# Side-chain requirements of an antibody interface with a CdiA toxin domain

A surface that mixes hydrocarbon with polar groups poses a double problem: a binder must cover the greasy patches while leaving no buried amide or carboxylate without a partner. The site considered here, on a CdiA toxin EC869-like domain-containing protein from Micromonosporaceae, is such a surface, formed by a helix and adjoining strands. All structures are computed, and each verdict reflects a prediction about the interface, with no affinity measured.

Target sequence: MDEMGLKGMPAPNNPTIDAFDPVTGTATSIKTKALHEGFYNGKALQTELRRDVRKLERYEGKTFGDAVINKDDIRHRQLIVGIPSGTVSNEQYAAMVDGYRYGLKRQVDVIYVIVK

Starting antibody Fv: VH: QVQLTESGPGLVAPSQSLSITCTVSGFSLSASLGHWVRQPPGKGLEWLVVILTRGYAAYNSALKSRLSISKDNSKSQVFLKMNSLQTDDTAMYYCARWSYRMYWGQGTTLTVSS VL: DIELTQSPATLSVTPGDSVSLSCRASQSVYIFLHWYQQKSHESPRLLIKYEDNLESGIPSRFSGSGSGTDFTLSINSVETEDFGMYFCQQNLILETTFGGGTKLEIK

Structure prediction before any mutation:
């Protein structure tokens, strides 16, 4: 279990999305980035965030739980990125700004949640 | 369509506890960040608490000892509890949700008075 | 805590004027700064998210800019429906905060 309760939302077969809201047509992907573990410099974080955006951008639906999601059912795409560390470097913030802007150009809303 | 509706007691005596309910319709609680914000009469906005998609909550540090948040997914409801009320807790209380856009409830007024 | 200082506290203008409202953060919040409008007896309404991204349905006369610590909400040619309170908000960290507000009033 992660410290914030964001990581590890159960998802069968590691799917591209973690939640779908049929009323709003919102496909949500939730990722946790443990920046304090020393594996993330700014470039590595930027690369991962861009990859996460592209995966969600390219998601065209499939069976999710007991539901079938068609491409036309997807009206909004959002990526929620949880940052469990309270310490984030300037290079990591720059990567997060880049990830937001990359998503904006691809109609993926990136939302960061930074926990101290 | 997305709607948030706050409901609460309206008038409460000092030292008592507040419980305000936010009823959500039109989207999943698991796909959004939940906020509670208050506004004393004629004053600005004061953030109280945010609840994350998996239930982790972060509280305004000045109020943390008096606040708690919980939810009931089967009823699509989020509950804010505040203990040890004082007259300066009189305010409009809003629930709000951030998803692909921002949604606000209409607010509910709390008056703390003898 | 990250403090947001809004200025001026009150700005009196005639419809048709162009105005700028200021929000200064006690530390860099990068682009994680948002602007809200609140008219009398109404809930706040999000105008601008992430420094300069106009929320859907908000008129294009509203725009935002910033430098990480100093942010500006601009209104080109104020209309009568624009009078009210304006707040900035940061969400760089989970403990989000709001500025004290600027009142835009007719005069």
């Amino acid at each position: 279990m992660d410290e914030m309760g964001l990581k590890g939302m159960p998802a069968p077969n590691n799917p591209t999305i973690d939640a779908f809201d049929p009323v709003t047509g919102t496909a949500t992907s939730i990722k946790t980035k443990a920046l304090h573990e020393g594996f993330y410099n700014g470039k590595a974080l930027q690369t991962e965030l861009r990859r996460d955006v592209r995966k969600l951008e390219r998601y065209e639906g499939k069976t999710f739980g007991d539901a079938v999601i068609n491409k036309d059912d997807i009206r909004h795409r959002q990526l929620i990125v949880g940052i469990p560390s309270g310490t984030v470097s300037n290079e990591q913030y720059a990567a997060m700004v880049d990830g937001y802007r990359y998503g904006l150009k691809r109609q993926v809303d990136v939302i960061y949640v930074i926990v101290k | 369509q997305v709607q948030l509706t706050e409901s609460g007691p309206g008038l409460v005596a000092p030292s008592q506890s507040l419980s305000i309910t936010c009823t959500v319709s039109g989207f999943s609680l698991s796909a959004s960040l939940g906020h509670w914000v208050r506004q004393p009469p004629g004053k600005g906005l004061e953030w109280l608490v945010v609840i994350l998609t998996r239930g982790y909550a972060a509280y305004n540090s000045a109020l943390k000892s008096r606040l708690s948040i919980s939810k009931d997914n089967s009823k699509s409801q989020v509950f804010l509890k505040m203990n040890s009320l004082q007259t300066d807790d009189t305010a409009m209380y809003y629930c709000a949700r951030w998803s692909y856009r921002m949604y606000w409830g209409q607010g509910t007024t709390l008056t703390v008075s003898s | 805590d990250i403090e947001l200082t809004q200025s001026p506290a009150t700005l009196s203008v005639t419809p048709g004027d162009s105005v700028s409202l200021s929000c200064r953060a006690s530390q860099s919040v990068y682009i994680f700064l948002h602007w809200y409008q609140q008219k009398s007896h109404e809930s706040p309404r999000l105008l601008i998210k992430y420094e300069d991204n106009l929320e859907s349905g908000i008129p294009s006369r509203f725009s935002g800019s910033g430098s990480g610590t100093d942010f500006t909400l601009s209104i080109n040619s104020v209309e009568t429906e624009d009078f009210g309170m304006y707040f900035c908000q940061q969400n760089l960290i989970l403990e989000t905060t709001f500025g004290g507000g600027t009142k835009l009033e007719i005069k």

Numbering runs sequentially along each chain. Initially the light chain meets the target's helix, from Asn90 to Leu104, and the strand around Tyr112, while the heavy chain lies mainly over the strands, including Gln78 and Val113. Each variant is compared with the working design, the best obtained up to that point.

## Light-chain p.Tyr30His

The CDR-L1 swap p.Tyr30His ranks far worse than the starting design. The original tyrosine hydrogen-bonds to target Asn90 and rests against target Tyr93. Histidine is aromatic but shorter, and may be unable to do both, although the modelled complex is too uncertain to show this.

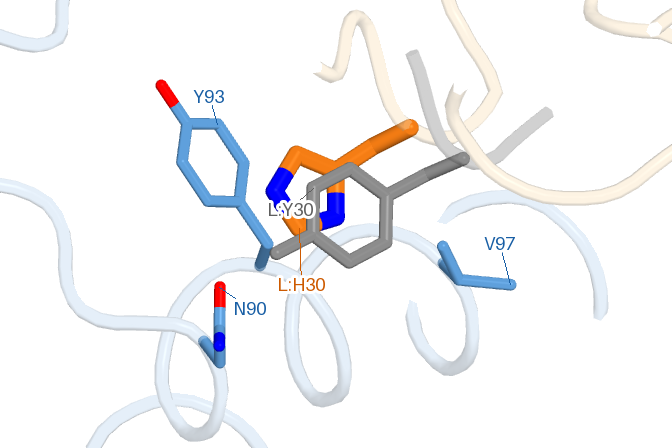
Light-chain p.Tyr30His near target Asn90, Tyr93 and Val97, with the old side chain gray, the new one orange and target residues blue. Throughout, dashed lines are the polar contacts of just the one model drawn; some don't hold up in repeat predictions, and the text doesn't count them.

## Light-chain p.Tyr30Ser

With p.Tyr30Ser, the design also ranks far worse, and no reliable arrangement emerges. Serine retains a hydroxyl but lacks the ring that carries it toward target Asn90 and covers Tyr93, so a hydroxyl alone appears insufficient.

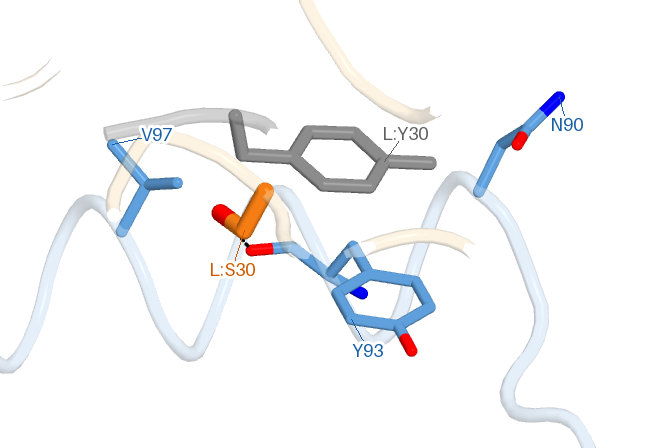
Light-chain p.Tyr30Ser beside target Asn90, Tyr93 and Val97.

## Light-chain p.Leu94Gln

In CDR-L3, p.Leu94Gln ranks better and becomes the working design. Leucine lay against target Val113 and Val115 and formed a backbone hydrogen bond with Ile114, whereas glutamine only grazes Ile114.

These local losses do not explain the gain, which may come from adjustments elsewhere. Heavy-chain Tyr56 now hydrogen-bonds to the target's Lys116 backbone, light-chain Phe32 reaches Val97, and light-chain Leu92 moves from Tyr93 to Met96. Meanwhile, heavy-chain Trp98 leaves target Ile111, and heavy-chain Tyr100 loses its backbone bond to Gln78.

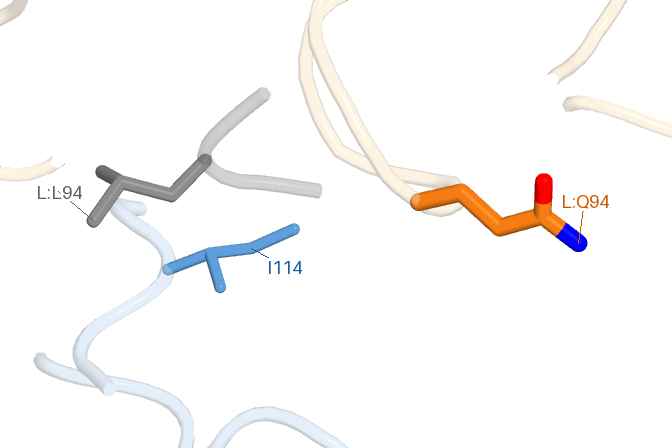
Light-chain p.Leu94Gln near target Ile114, with the old binder laid onto the new pose.

## Heavy-chain p.Arg54Ser / light-chain p.Tyr30Ser

This pair ranks worse than the working design. In CDR-H2, Arg54 lay against target Met9, and its serine replacement finds no lasting partner. Light-chain Ser30 loses the bond to target Asn90 and merely brushes Tyr93 and Val97. Both swaps shorten a contacting side chain, so this variant alone cannot apportion the cost.

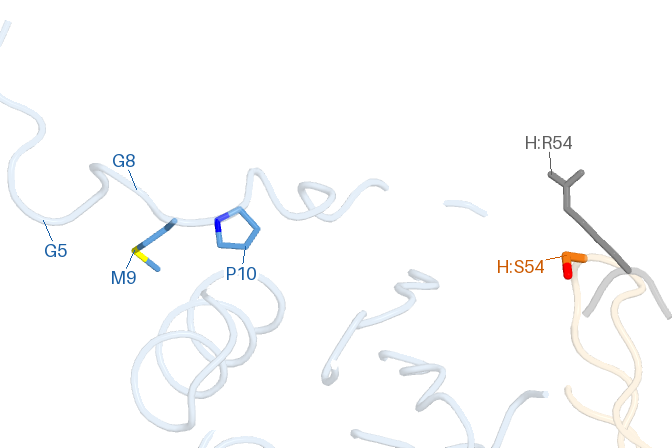
Heavy-chain p.Arg54Ser near target Gly5, Gly8, Met9 and Pro10.

## Heavy-chain p.Tyr56His / light-chain p.Tyr50Gly

Together these swaps rank far worse. Heavy-chain Tyr56 contacted target Met4, Gly5, Val115 and Lys116, while histidine only skims the target's N-terminal segment. Light-chain Tyr50, in CDR-L2, lay against target Tyr100 and hydrogen-bonded to the Val110 backbone. Glycine has neither ring nor hydroxyl to bridge helix and strand in this way. Either loss could contribute.

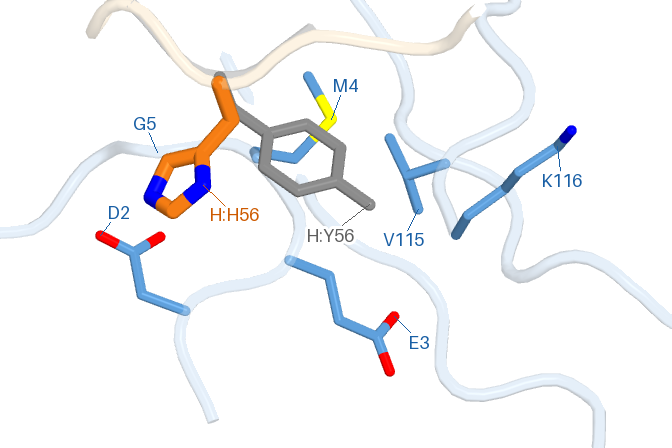
Heavy-chain p.Tyr56His near target Met4, Gly5, Val115 and Lys116.

## Light-chain p.Phe32Leu

The variant carrying p.Phe32Leu ranks far worse. In the working design, this CDR-L1 ring sits among target Met96, Val97 and Tyr112, where helix meets strand. Leucine preserves hydrophobicity yet gives no dependable pose, suggesting that the ring's size and flat shape matter.

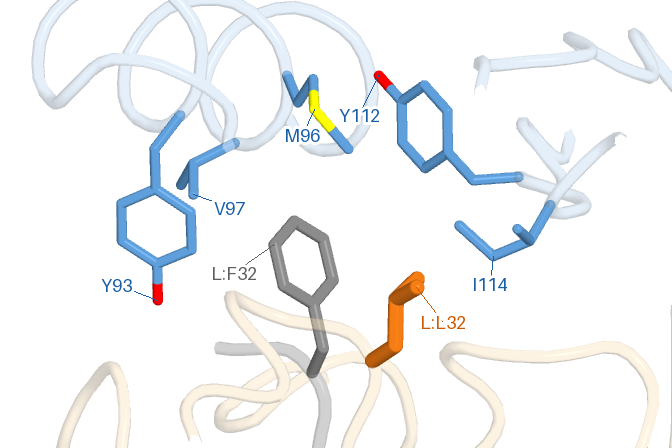
Light-chain p.Phe32Leu among target Tyr93, Met96, Val97, Tyr112 and Ile114.

## Light-chain p.Tyr30Leu/p.Phe32His

The double swap p.Tyr30Leu/p.Phe32His ranks far worse, leaving the binder's placement unresolved. Leucine cannot reproduce the tyrosine's hydrogen bond to target Asn90, and histidine brings polar nitrogens to the position facing Met96, Val97 and Tyr112. Both are plausible liabilities, but their effects are not separated.

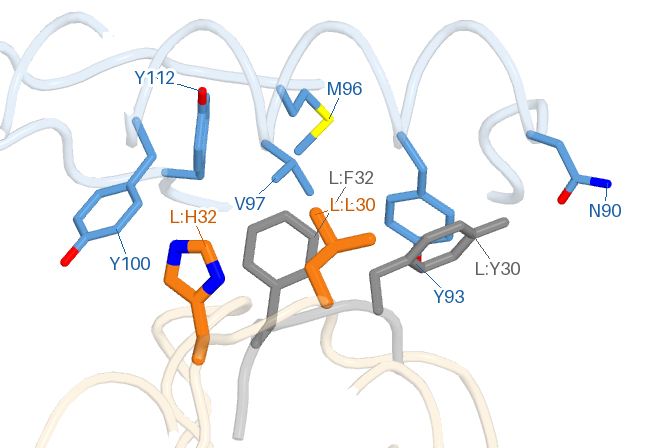
Light-chain p.Tyr30Leu/p.Phe32His near target Asn90, Tyr93, Met96, Val97 and Tyr112.

## Light-chain p.Tyr30Ser in the Gln94 background

Made alone in the current working design, p.Tyr30Ser ranks worse, though less severely than it did in the starting design. Serine contacts target Tyr93, as light-chain Phe32 and Leu92 now do, but the Asn90 bond is absent. Light-chain Asn53 also leaves target Leu104, and Leu92 leaves Tyr112. This swap could therefore account for the decline seen when it accompanied heavy-chain p.Arg54Ser.

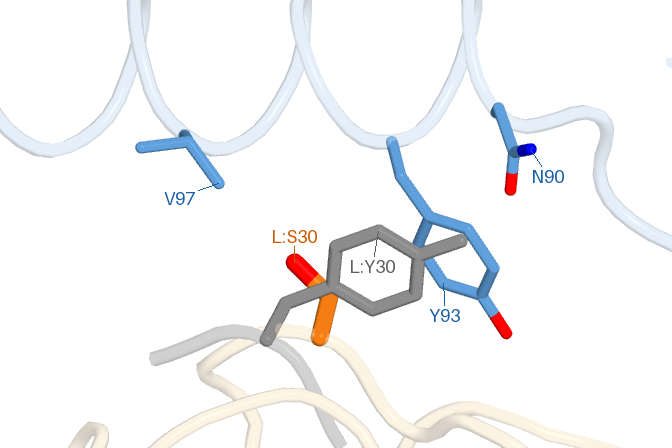
Light-chain p.Tyr30Ser with target Asn90, Tyr93 and Val97.

## Light-chain p.Asn91Asp

The CDR-L3 swap p.Asn91Asp ranks about level with the working design, which is retained. Asparagine made only glancing contact with target Tyr112 and Ile114, and aspartate grazes just Ile114. Such light engagement may be why the charge is tolerated. Light-chain Tyr50 loses its bond to the target's Val110 backbone without evident cost.

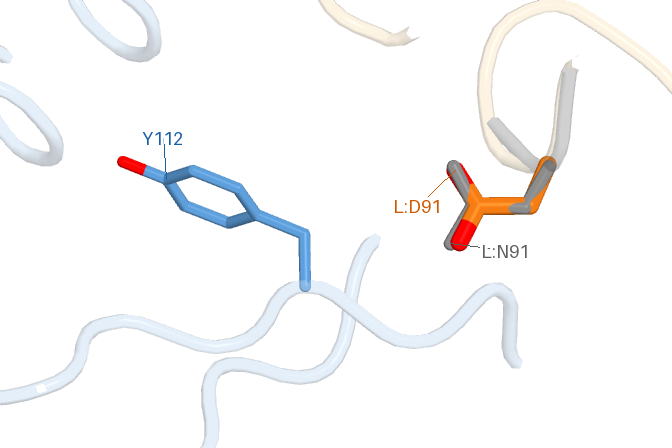
Light-chain p.Asn91Asp beside target Tyr112.

## Light-chain p.Tyr30Ile/p.Leu92Val

A far worse ranking follows p.Tyr30Ile/p.Leu92Val, and the predicted complex is unreliable. Isoleucine lacks the ring and hydroxyl that met target Tyr93 and Asn90. Valine, in CDR-L3, is shorter than the leucine that reached Met96, Tyr112 and Ile114. Since position 30 is already known to be sensitive, the valine's share is unclear.

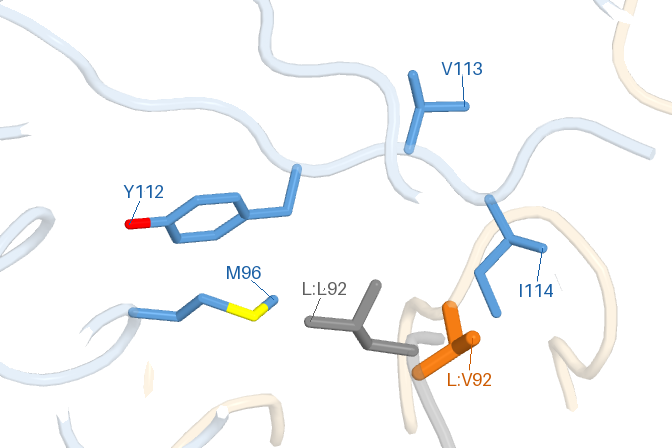
Light-chain p.Leu92Val near target Met96, Tyr112, Val113 and Ile114, with the variant laid onto the earlier design's pose.

## Heavy-chain p.Ser99Asn/p.Tyr100Gly

In CDR-H3, p.Ser99Asn/p.Tyr100Gly ranks worse. Asparagine preserves the serine's hydrogen bond to target Gln78, but glycine gives up the tyrosine's packing against Thr24 and His76 and only brushes Gln78 and Ile111. Heavy-chain Ser28 also disengages from target Asp21. The missing ring and added loop flexibility are likely causes, though neither swap is tested alone.

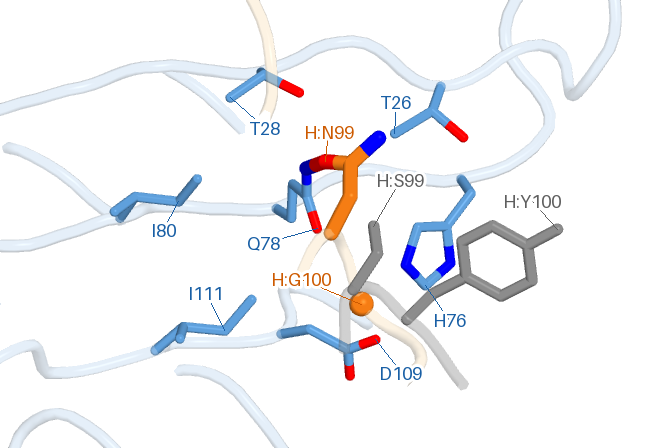
Heavy-chain p.Ser99Asn/p.Tyr100Gly near target Thr26, His76, Gln78 and Ile111.

## Heavy-chain p.Thr53Val / light-chain p.Leu92Phe

This combination ranks worse. In CDR-H2, valine matches threonine in shape and keeps its contact with target Ile30. Light-chain Phe92, however, lies against target Tyr93, abandoning the leucine's contacts with Met96, Tyr112 and Ile114. The ring may be too bulky for that recess, although the lost heavy-chain hydroxyl could also matter.

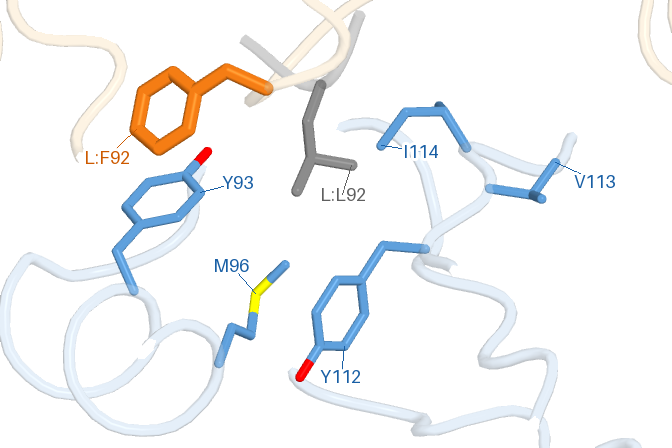
Light-chain p.Leu92Phe near target Tyr93, Met96, Tyr112 and Ile114.

## Heavy-chain p.Tyr56Asn / light-chain p.Asn91Gly

These swaps leave the ranking essentially unchanged, and neither is carried forward. Heavy-chain Asn56 keeps only a faint contact with target Met4, surrendering Gly5, Val115 and Lys116, while light-chain Gly91 remains marginal beside Ile114. Heavy-chain Trp98 regains target Ile111 and heavy-chain Tyr100 its backbone bond to Gln78, perhaps in compensation. Heavy-chain Tyr56 thus appears replaceable, which points, without proof, to light-chain p.Tyr50Gly as the costlier half of the earlier pair.

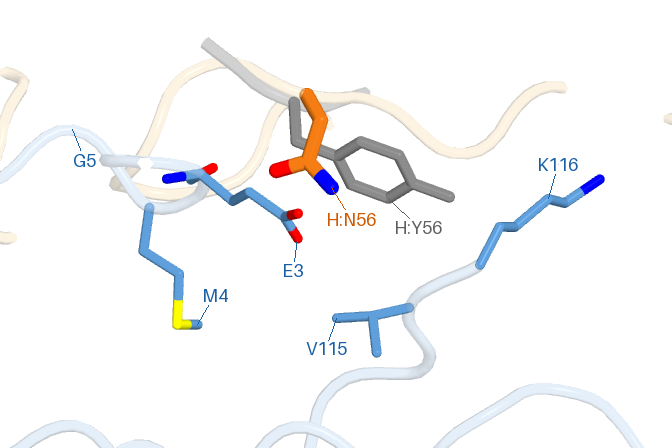
Heavy-chain p.Tyr56Asn near target Met4, Gly5, Val115 and Lys116.

## Light-chain p.Ile31Asp

With p.Ile31Asp in CDR-L1, the design ranks far worse. Isoleucine covered target Val97 and Tyr100 on the helix, and the aspartate variant cannot be placed with confidence. Stripping water from a carboxylate against these largely nonpolar side chains is probably costly, despite the nearby target Arg101.

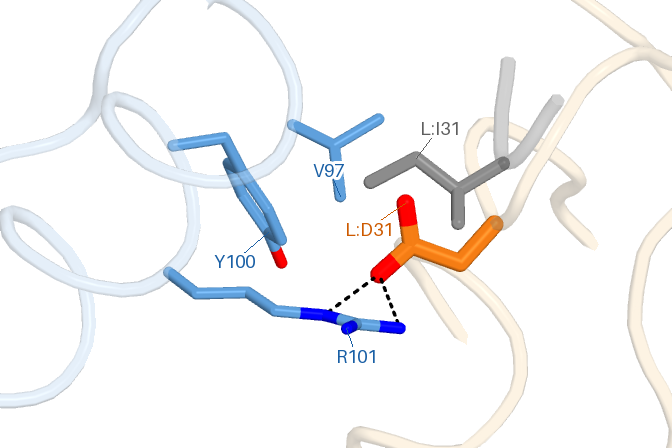
Light-chain p.Ile31Asp near target Val97, Tyr100 and Arg101.

## Heavy-chain p.Ala31Ser / light-chain p.Tyr30Ser

The two serine swaps together rank worse. In CDR-H1, alanine lightly touched target Ala19, Thr28 and Gln78, and its replacement forms a backbone hydrogen bond to Gln78. Light-chain Ser30 again contacts target Tyr93 without bonding to Asn90. The outcome resembles that of p.Tyr30Ser alone, so the added bond offers no apparent rescue.

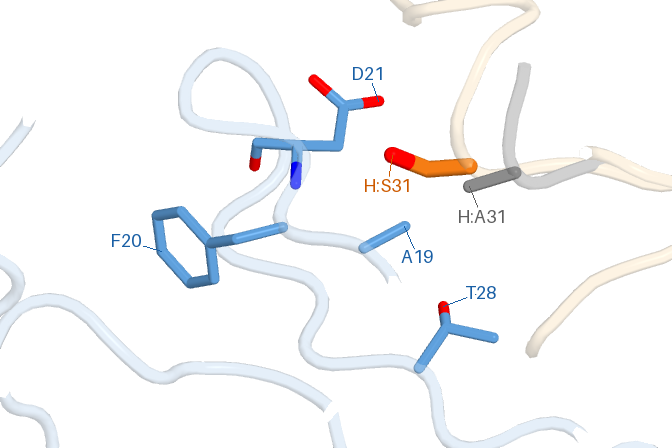
Heavy-chain p.Ala31Ser near target Ala19, Phe20, Asp21 and Thr28.

## Heavy-chain p.Phe27Tyr/p.Ser28Asn

The CDR-H1 pair p.Phe27Tyr/p.Ser28Asn ranks better and becomes the working design. Phenylalanine only skirted target Asp21, Val23 and Thr24, whereas tyrosine settles against Val23. Asparagine relinquishes the serine's packing and backbone bond with Asp21.

The binder also shifts on the target. Heavy-chain Val50 and Ala58 reach target Val113 and Val115 respectively, and heavy-chain Trp98 replaces Ser99 as a hydrogen-bond partner of Gln78. Heavy-chain Tyr56 loses target Met4 and its bond to Lys116. Better coverage of the hydrophobic strand may explain the gain, which cannot be assigned to either swap alone.

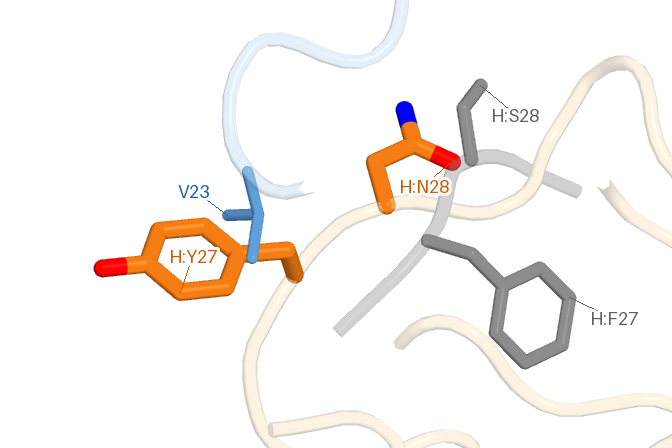
Heavy-chain p.Phe27Tyr/p.Ser28Asn near target Val23, with the old binder laid onto the new pose.

## The resulting design

The best design overall combines light-chain p.Leu94Gln with heavy-chain p.Phe27Tyr/p.Ser28Asn. It ranks far better than the start, and its interface is predicted with confidence.

Final sequence: VH: QVQLTESGPGLVAPSQSLSITCTVSGYNLSASLGHWVRQPPGKGLEWLVVILTRGYAAYNSALKSRLSISKDNSKSQVFLKMNSLQTDDTAMYYCARWSYRMYWGQGTTLTVSS VL: DIELTQSPATLSVTPGDSVSLSCRASQSVYIFLHWYQQKSHESPRLLIKYEDNLESGIPSRFSGSGSGTDFTLSINSVETEDFGMYFCQQNLIQETTFGGGTKLEIK

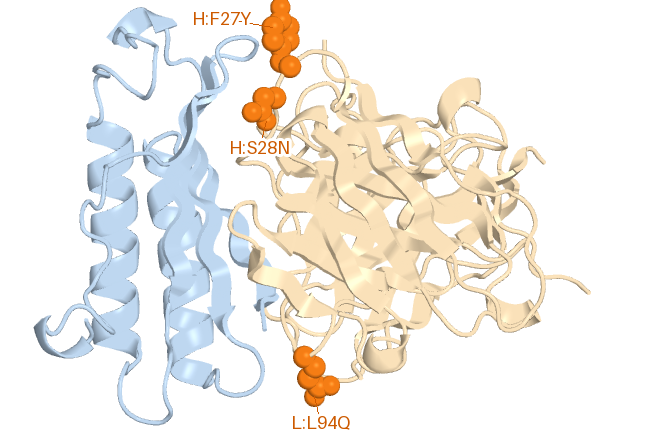
The whole final complex, with the target pale blue, the binder pale orange and side chains that differ from the start shown as orange spheres.

## What the target asks of a binder

Along the target's helix, the predictions favor light-chain Tyr30, with a ring for Tyr93 and a hydroxyl for Asn90; nonpolar Ile31 against Val97 and Tyr100; and the broad ring of Phe32 among Met96, Val97 and Tyr112. Evidence from paired swaps also supports light-chain Tyr50 against target Tyr100, light-chain Leu92 beside Tyr112 and Ile114, and heavy-chain Tyr100 against His76.

On the strands, the final model covers target Ile30, Ile80, Val113 and Val115 with hydrophobic heavy-chain residues, including Leu33, Val50 and Leu52. It pairs target Gln78 with CDR-H3 hydrogen bonds and Asp18 with a salt bridge from heavy-chain Arg54, though these interactions are not individually tested. At the margins, the predictions favor light-chain Gln94 and the heavy-chain Tyr27/Asn28 pair, and tolerate variation at light-chain 91 and heavy-chain 56. They disfavor smaller substitutes for the CDR-L1 aromatics and a carboxylate against the helix's nonpolar face.